Interviewer: The starting design is a nanobody against small ribosomal subunit protein uS15 from Borreliella burgdorferi.

Target: MIDKKQKQKIVSEFGKNESDTGSVGVQIALITGRIKYLTEHLKINKKDHSSKRGLLKLVGQRRSLLRYYQKKDLEAYRMLISKLGLRK

Starting nanobody: EVQLVESGGGLVQPGGSLTLSCAASGFTISNYLLAWYRQAPGKKRELVAYINSEGVTGYMKSVKGRFTISRDNAKNSVYLQMNSLRAEDTAVYYCAAISPFPLLSYWGQGTLVTVSS

Structure prediction before any mutation:
């Protein structure tokens, strides 16, 4: 789970752009943090199928937002995925 | 080069059946979470079904009992058997492979399923 301090840091870093892509960038960053949390949780709790389902839902949501972001601004997309350490 | 390639989509009547296939190349699926997602026009991509490396499956509520996900590690493939199809199942279907350690996801380009009389 992303704590309040981590959420505020993400909003500050990715939310300074007032365009639609700035808002979507914040959403992608927050989802990435949630995915990272669930991934670490599942290392320890391998049989937690509810969290596994939640992880897969977040991965799908992020994919949709990344495809939208890529279509809107390819250069911002490249910067975003580099900052977040994402592939593709 | 890593690829996931979906096939088996098409036009089918309500109540009909289709089998979607997804072939992986450039990596082995053995330790991956495999999933099918779908995206209807104007809607967000939603998780349809998943299967883990141990064969444990899960389904979205609206497809449970009608759809079956399976994996064949020897053929490096994942399948979605879709029975009793309904108009609301019309969507582009995407195959995905997700590794949580390290976090990696691979996606196919999609295969269209149209359910129409």
């Amino acid at each position: 789970m992303i704590d309040k301090k981590q959420k505020q840091k993400i909003v500050s870093e990715f939310g300074k752009n007032e365009s639609d892509t700035g808002s979507v960038g914040v959403q992608i960053a927050l989802i990435t943090g949630r995915i990272k949390y669930l991934t670490e949780h599942l290392k320890i709790n391998k049989k937690d199928h509810s969290s596994k389902r939640g992880l897969l839902k977040l991965v799908g949501q992020r994919r949709s937002l990344l495809r939208y972001y890529q279509k809107k601004d390819l250069e911002a997309y490249r910067m975003l995925i580099s900052k977040l350490g994402l592939r593709k | 080069e890593v690829q996931l390639v979906e096939s088996g989509g098409g036009l089918v009547q309500p109540g009909g059946s289709l089998t979607l296939s997804c072939a992986a190349s450039g990596f082995t699926i053995s330790n991956y979470l495999l999933a099918w997602y779908r995206q209807a026009p104007g809607k967000k991509r939603e998780l349809v079904a998943y299967i883990n490396s141990e064969g444990v499956t899960g389904y979205m509520k609206s497809v449970k009992g009608r759809f079956t996900i399976s994996r064949d590690n020897a053929k490096n493939s994942v399948y979605l058997q879709m029975n009793s199809l309904r108009a609301e199942d019309t969507a582009v279907y995407y195959c995905a492979a997700i590794s949580p350690f390290p976090l990696l996801s691979y996606w196919g380009q999609g295969t269209l399923v149209t359910v129409s009389s």

How does it sit?

Designer: It lies against the target's helices. Numbering sequentially along each chain, without an antibody scheme, the binder's Tyr37, Leu47, Tyr50 and Ile98 gather around target Leu56. Phe101 in CDR3 rests on target Thr39, Leu42 and Lys43, while framework Trp107 covers target Val59, Gly60 and Arg63. All structures and outcomes here are computed, not measured, and real binding may differ.

Interviewer: With that as the incumbent, what does glutamate in place of Tyr59 do in the binder's CDR2?

Designer: It is predicted to be tolerated, with no real gain, so the incumbent stays. Tyr59 makes a backbone hydrogen bond to target Arg53, whereas glutamate has no lasting partner. Other contacts shift, and binder Met60 settles against Arg53, perhaps compensating.

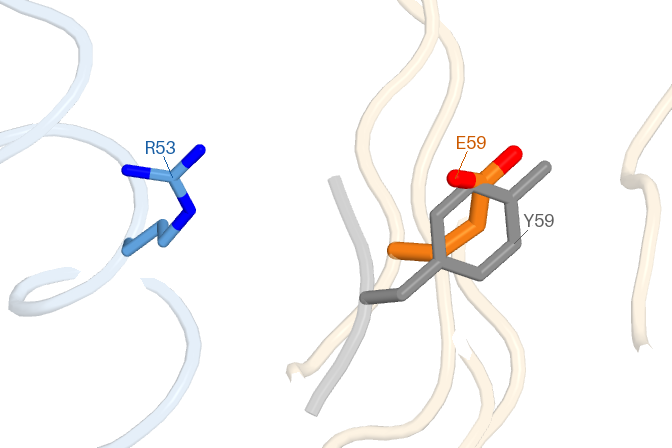
Glutamate in place of Tyr59 near target Arg53, with the old side chain gray, the new one orange and target residues blue. Each close-up shows one of several predicted models, with close polar atoms joined by dashes; only those that persist from model to model count as bonds in the text.

Interviewer: And leucine in place of Tyr59?

Designer: Predicted affinity is about the same. Again the bond to target Arg53 goes and binder Met60 moves in, suggesting that the tyrosine ring is dispensable.

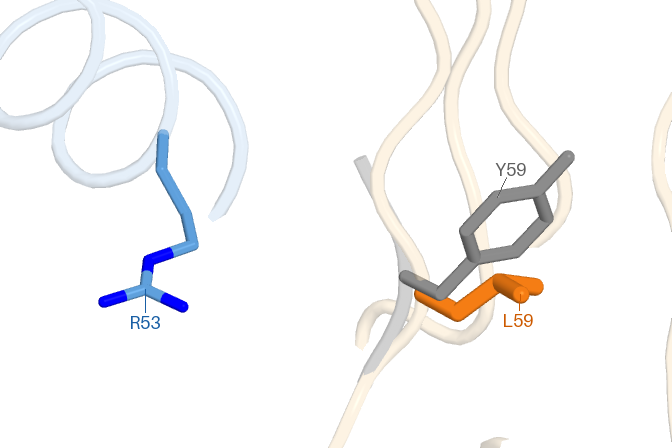
Leucine in place of Tyr59, near target Arg53.

Interviewer: What about arginine in place of Asn52, also in CDR2?

Designer: It is predicted to destabilize the complex severely. Asn52 only grazes target Lys52, and the mutant cannot be placed reliably. A long, positive side chain may be unwelcome beside that lysine.

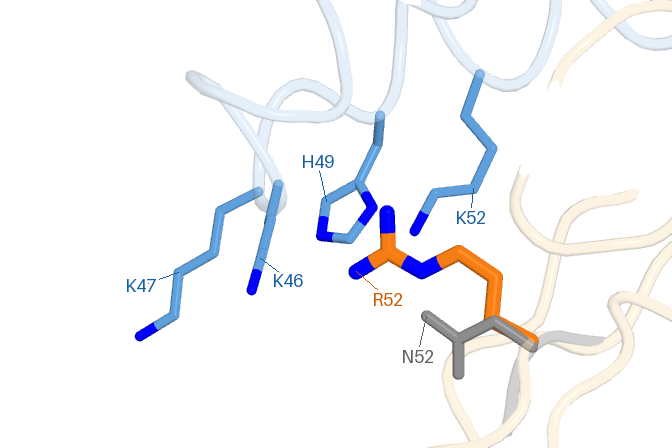
Arginine in place of Asn52, overlaid on the earlier pose with target Lys46, Lys47, His49 and Lys52.

Interviewer: In CDR3, how does tryptophan in place of Ile98 fare?

Designer: Predicted affinity is far lower. Ile98 lies against target Leu56, while the mutant has no convincing binding arrangement. The indole is probably too large for this shared patch.

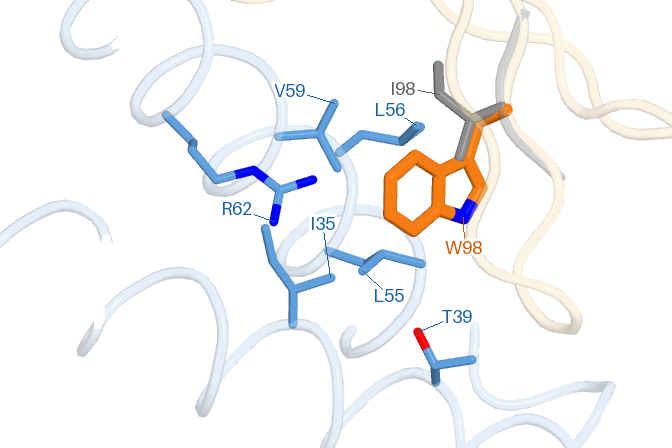
Tryptophan in place of Ile98, overlaid on the earlier pose near target Leu55, Leu56 and Val59.

Interviewer: And phenylalanine in place of Leu103, in the same loop?

Designer: It is predicted to weaken binding. Leucine makes a hydrophobic contact with target Ile35, and with phenylalanine the binder's placement becomes uncertain. A rigid ring may fit less easily there.

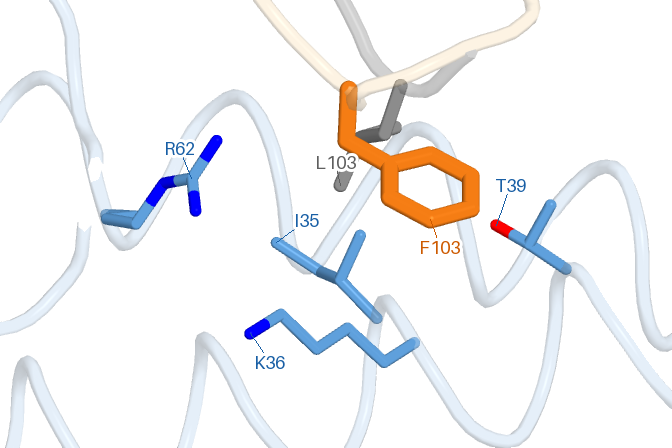
Phenylalanine in place of Leu103, with target Ile35, Lys36, Thr39 and Arg62.

Interviewer: What happens in CDR1 with glutamine in place of Leu33?

Designer: That mutation is predicted to be very damaging. Leu33 leans on target Lys52, and no dependable complex emerges with glutamine. Lysine has a hydrocarbon stem, which plausibly suits leucine better than a polar amide.

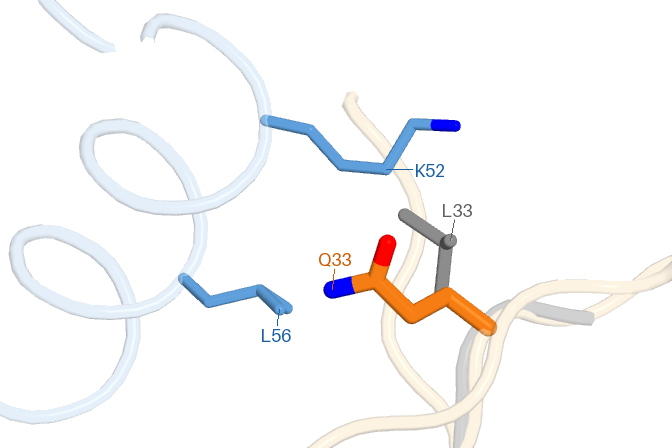
Glutamine in place of Leu33, overlaid on the earlier pose with target Lys52 and Leu56.

Interviewer: What about leucine in place of Pro100, in CDR3?

Designer: It is predicted to improve binding, and this mutant becomes the incumbent. Proline only brushes target Thr39, whereas leucine reaches target Leu42 and Leu55. Covering those hydrophobic side chains seems to outweigh the contacts lost between binder Val56 and target His49, and between binder Trp107 and target Gly60.

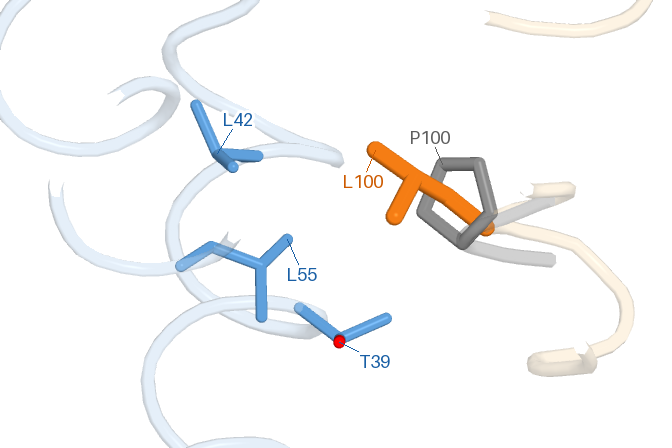
Leucine in place of Pro100, with target Thr39, Leu42 and Leu55.

Interviewer: With Leu100 carried forward, what does serine in place of Tyr50 do?

Designer: It is predicted to impair binding. The CDR2 tyrosine lies across target Arg53 and Leu56. With serine the binder sits differently, and that residue hydrogen-bonds to target His41 and Asn45. These bonds apparently cannot replace the ring's broad contact.

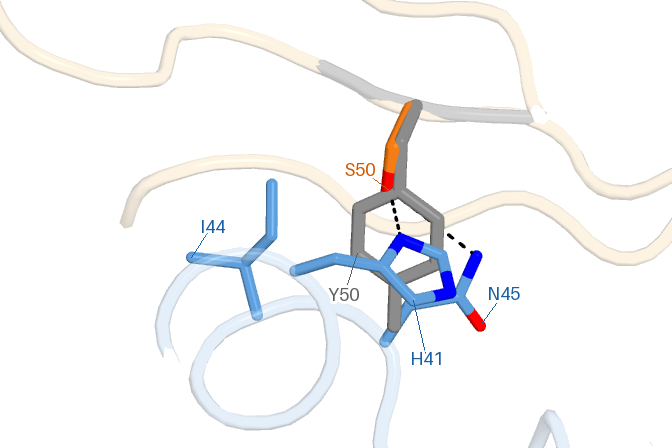
Serine in place of Tyr50, with the old binder overlaid on the new pose near target His41, Ile44 and Asn45.

Interviewer: And leucine in place of Ile98?

Designer: Predicted affinity is lower. In this incumbent Ile98 only skims target Leu56. Leucine engages target Leu55 and Val59, and binder Leu103 gains target Thr39, but binder Leu100 loses Leu55. The leucines at 98 and 100 may compete for one surface, so added contacts need not help.

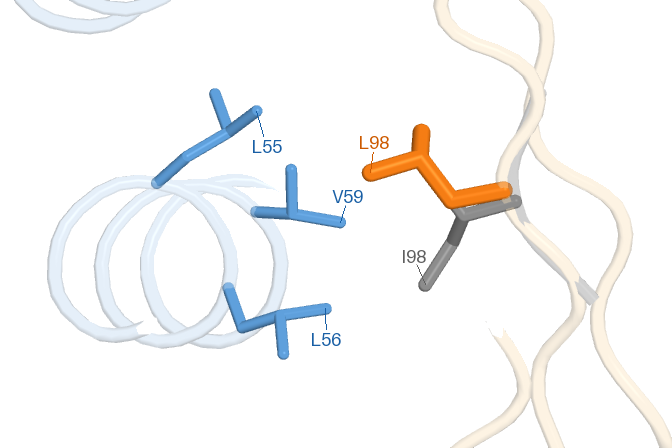
Leucine in place of Ile98, with target Leu55, Leu56 and Val59.

Interviewer: How about glutamate in place of Leu103?

Designer: It is predicted to be tolerated, leaving the incumbent unchanged. Glutamate keeps the contact with target Ile35 and adds a salt bridge to target Arg62. The cost of stripping water from the charge may cancel that gain.

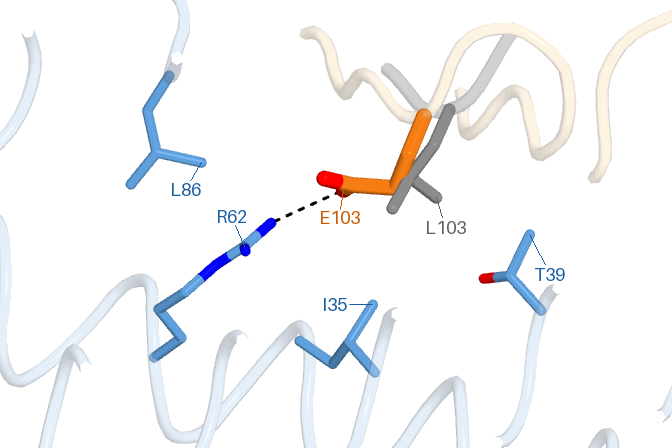
Glutamate in place of Leu103, with target Ile35, Thr39, Arg62 and Leu86.

Interviewer: And tryptophan in place of Tyr59?

Designer: Predicted affinity hardly moves. The backbone bond to target Arg53 gives way to a glancing touch. As with glutamate and leucine, side-chain identity seems to matter little here.

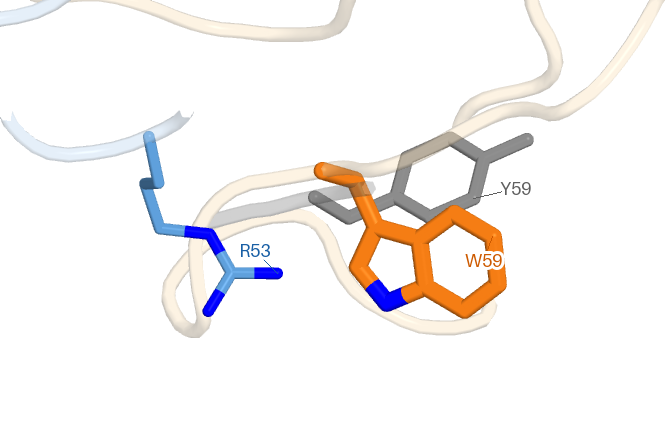
Tryptophan in place of Tyr59, near target Arg53.

Interviewer: What does aspartate in place of Ser105 do in CDR3?

Designer: It is predicted to stabilize the complex, and it joins Leu100 in the incumbent. Serine has no consistent partner, but aspartate sits against target Val59 and forms a salt bridge with target Arg62. Binder Trp107 also regains target Gly60. A short acid appears well matched to this basic stretch of helix.

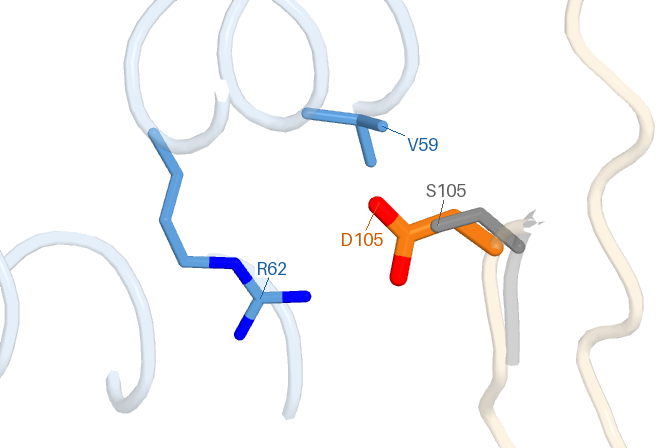
Aspartate in place of Ser105, with target Val59 and Arg62.

Interviewer: What about isoleucine in place of Tyr50?

Designer: It is predicted to weaken binding greatly. Tyrosine covers target Arg53 and Leu56, while this mutant finds no trustworthy position. Taken with serine, that suggests neither a hydroxyl nor hydrophobicity alone substitutes for the flat ring.

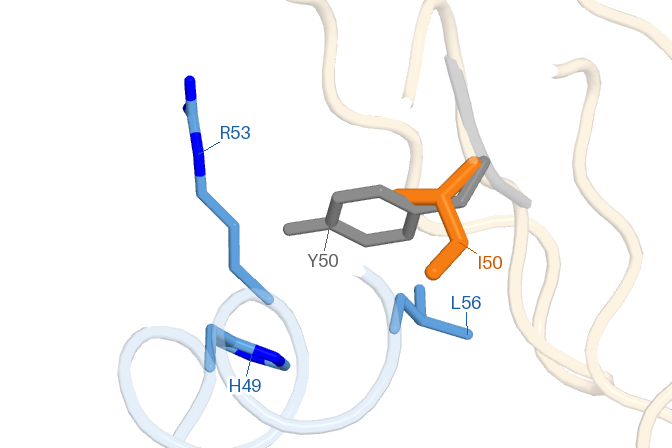
Isoleucine in place of Tyr50, overlaid on the earlier pose with target His49, Arg53 and Leu56.

Interviewer: And threonine in place of Ile98?

Designer: Predicted affinity is much lower. Ile98 rests on target Leu56 in this incumbent, and threonine leaves the binding mode unresolved. It branches like isoleucine but is smaller and polar. Considering tryptophan and leucine too, this position seems sensitive to size, shape and hydrophobicity.

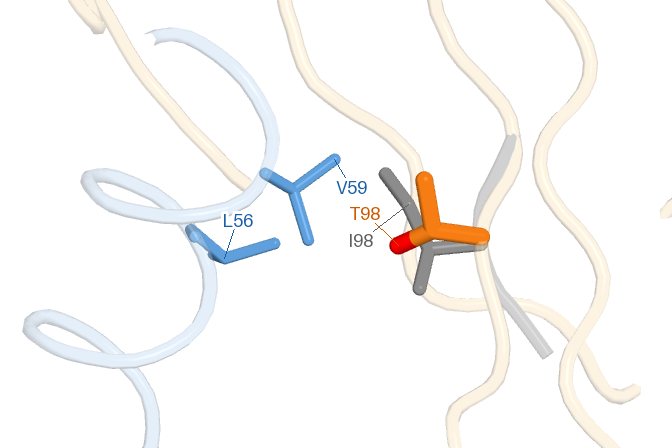
Threonine in place of Ile98, overlaid on the earlier pose with target Leu56 and Val59.

Interviewer: How does glutamine in place of Asp105 fare?

Designer: It is predicted to impair binding sharply. The packing against target Val59 and the salt bridge to target Arg62 dwindle to faint contacts, and binder Tyr106 loses target Arg87. Both the missing charge and the extra length could contribute.

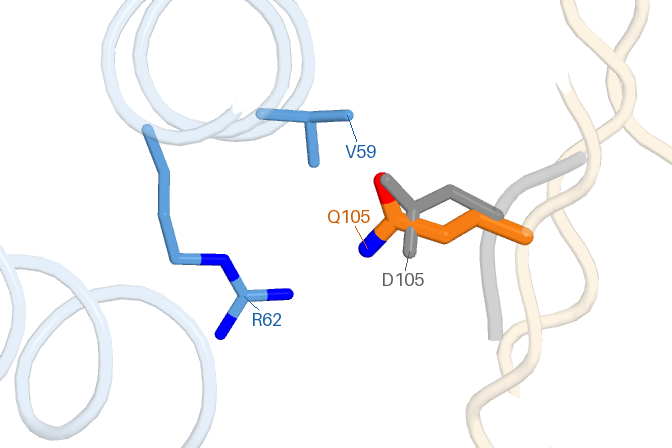
Glutamine in place of Asp105, with target Val59 and Arg62.

Interviewer: What about asparagine in place of Gly58, in CDR2?

Designer: It is predicted to strengthen binding, and the incumbent takes it on. Glycine makes no persistent contact, whereas asparagine hydrogen-bonds to target Arg53, which loses its bond to binder Tyr59. Elsewhere, binder Leu33 meets target Leu56, binder Arg45 meets target Gly60, and binder Gln39 hydrogen-bonds to target Ser64. The benefit may therefore be spread across the interface.

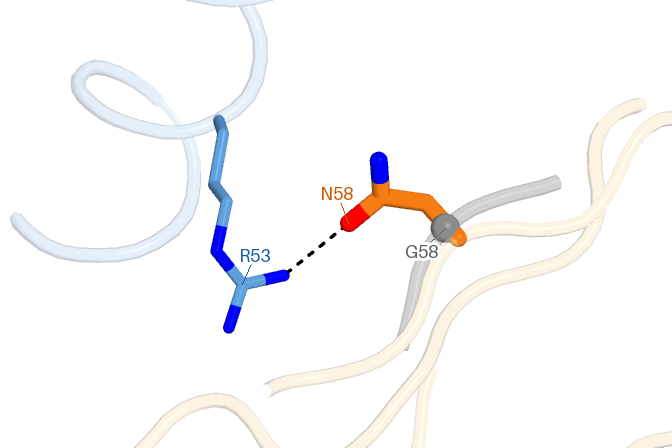
Asparagine in place of Gly58, near target Arg53.

Interviewer: And arginine in place of Asp105?

Designer: It is predicted to be highly damaging. In this incumbent Asp105 still touches target Val59, though its salt bridge is no longer evident. The mutant has no credible placement, probably because arginine brings bulk and positive charge near target Arg62.

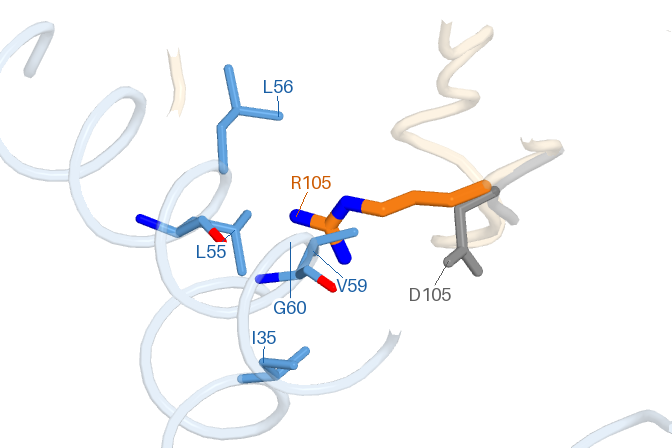
Arginine in place of Asp105, overlaid on the earlier pose near target Leu56, Val59 and Gly60.

Interviewer: Which design comes out best overall?

Designer: The one with asparagine in place of Gly58, leucine in place of Pro100 and aspartate in place of Ser105. Its predicted affinity is far higher than the starting design's, and its interface is modelled with confidence.

Final nanobody: EVQLVESGGGLVQPGGSLTLSCAASGFTISNYLLAWYRQAPGKKRELVAYINSEGVTNYMKSVKGRFTISRDNAKNSVYLQMNSLRAEDTAVYYCAAISLFPLLDYWGQGTLVTVSS

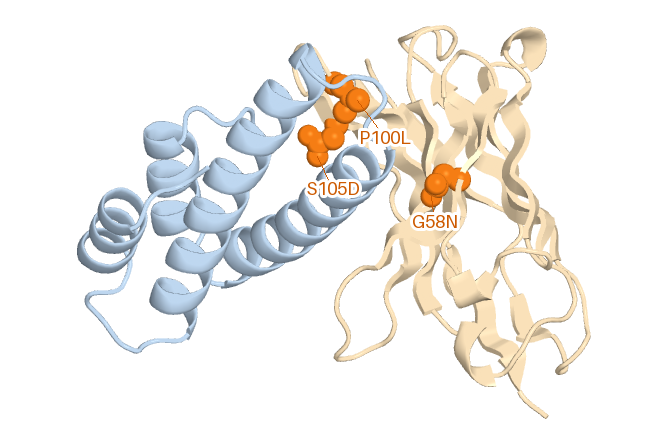
The whole final complex, with the target pale blue, the binder pale orange and binder Asn58, Leu100 and Asp105 as orange spheres.

Interviewer: So what does this target want from a binder?

Designer: The predictions favor hydrophobic and aromatic cover for target Leu56, supplied by binder Leu33, Tyr37, Leu47, Tyr50 and Ile98. Alongside, binder Phe101 lies over target Leu42, and binder Leu103 and Trp107 over target Val59. They also favor a hydrogen-bonding side chain at binder position 58 for target Arg53, a short acid at 105, and leucine at 100, although that leucine's packing is not evident in the final complex.

On the binder, position 59 accepts varied side chains, and 103 accepts glutamate but not phenylalanine. The predictions argue against arginine at 52 or 105, near the target's positive charges, against glutamine at 33 or 105, and against removing the ring of Tyr50 or reshaping Ile98.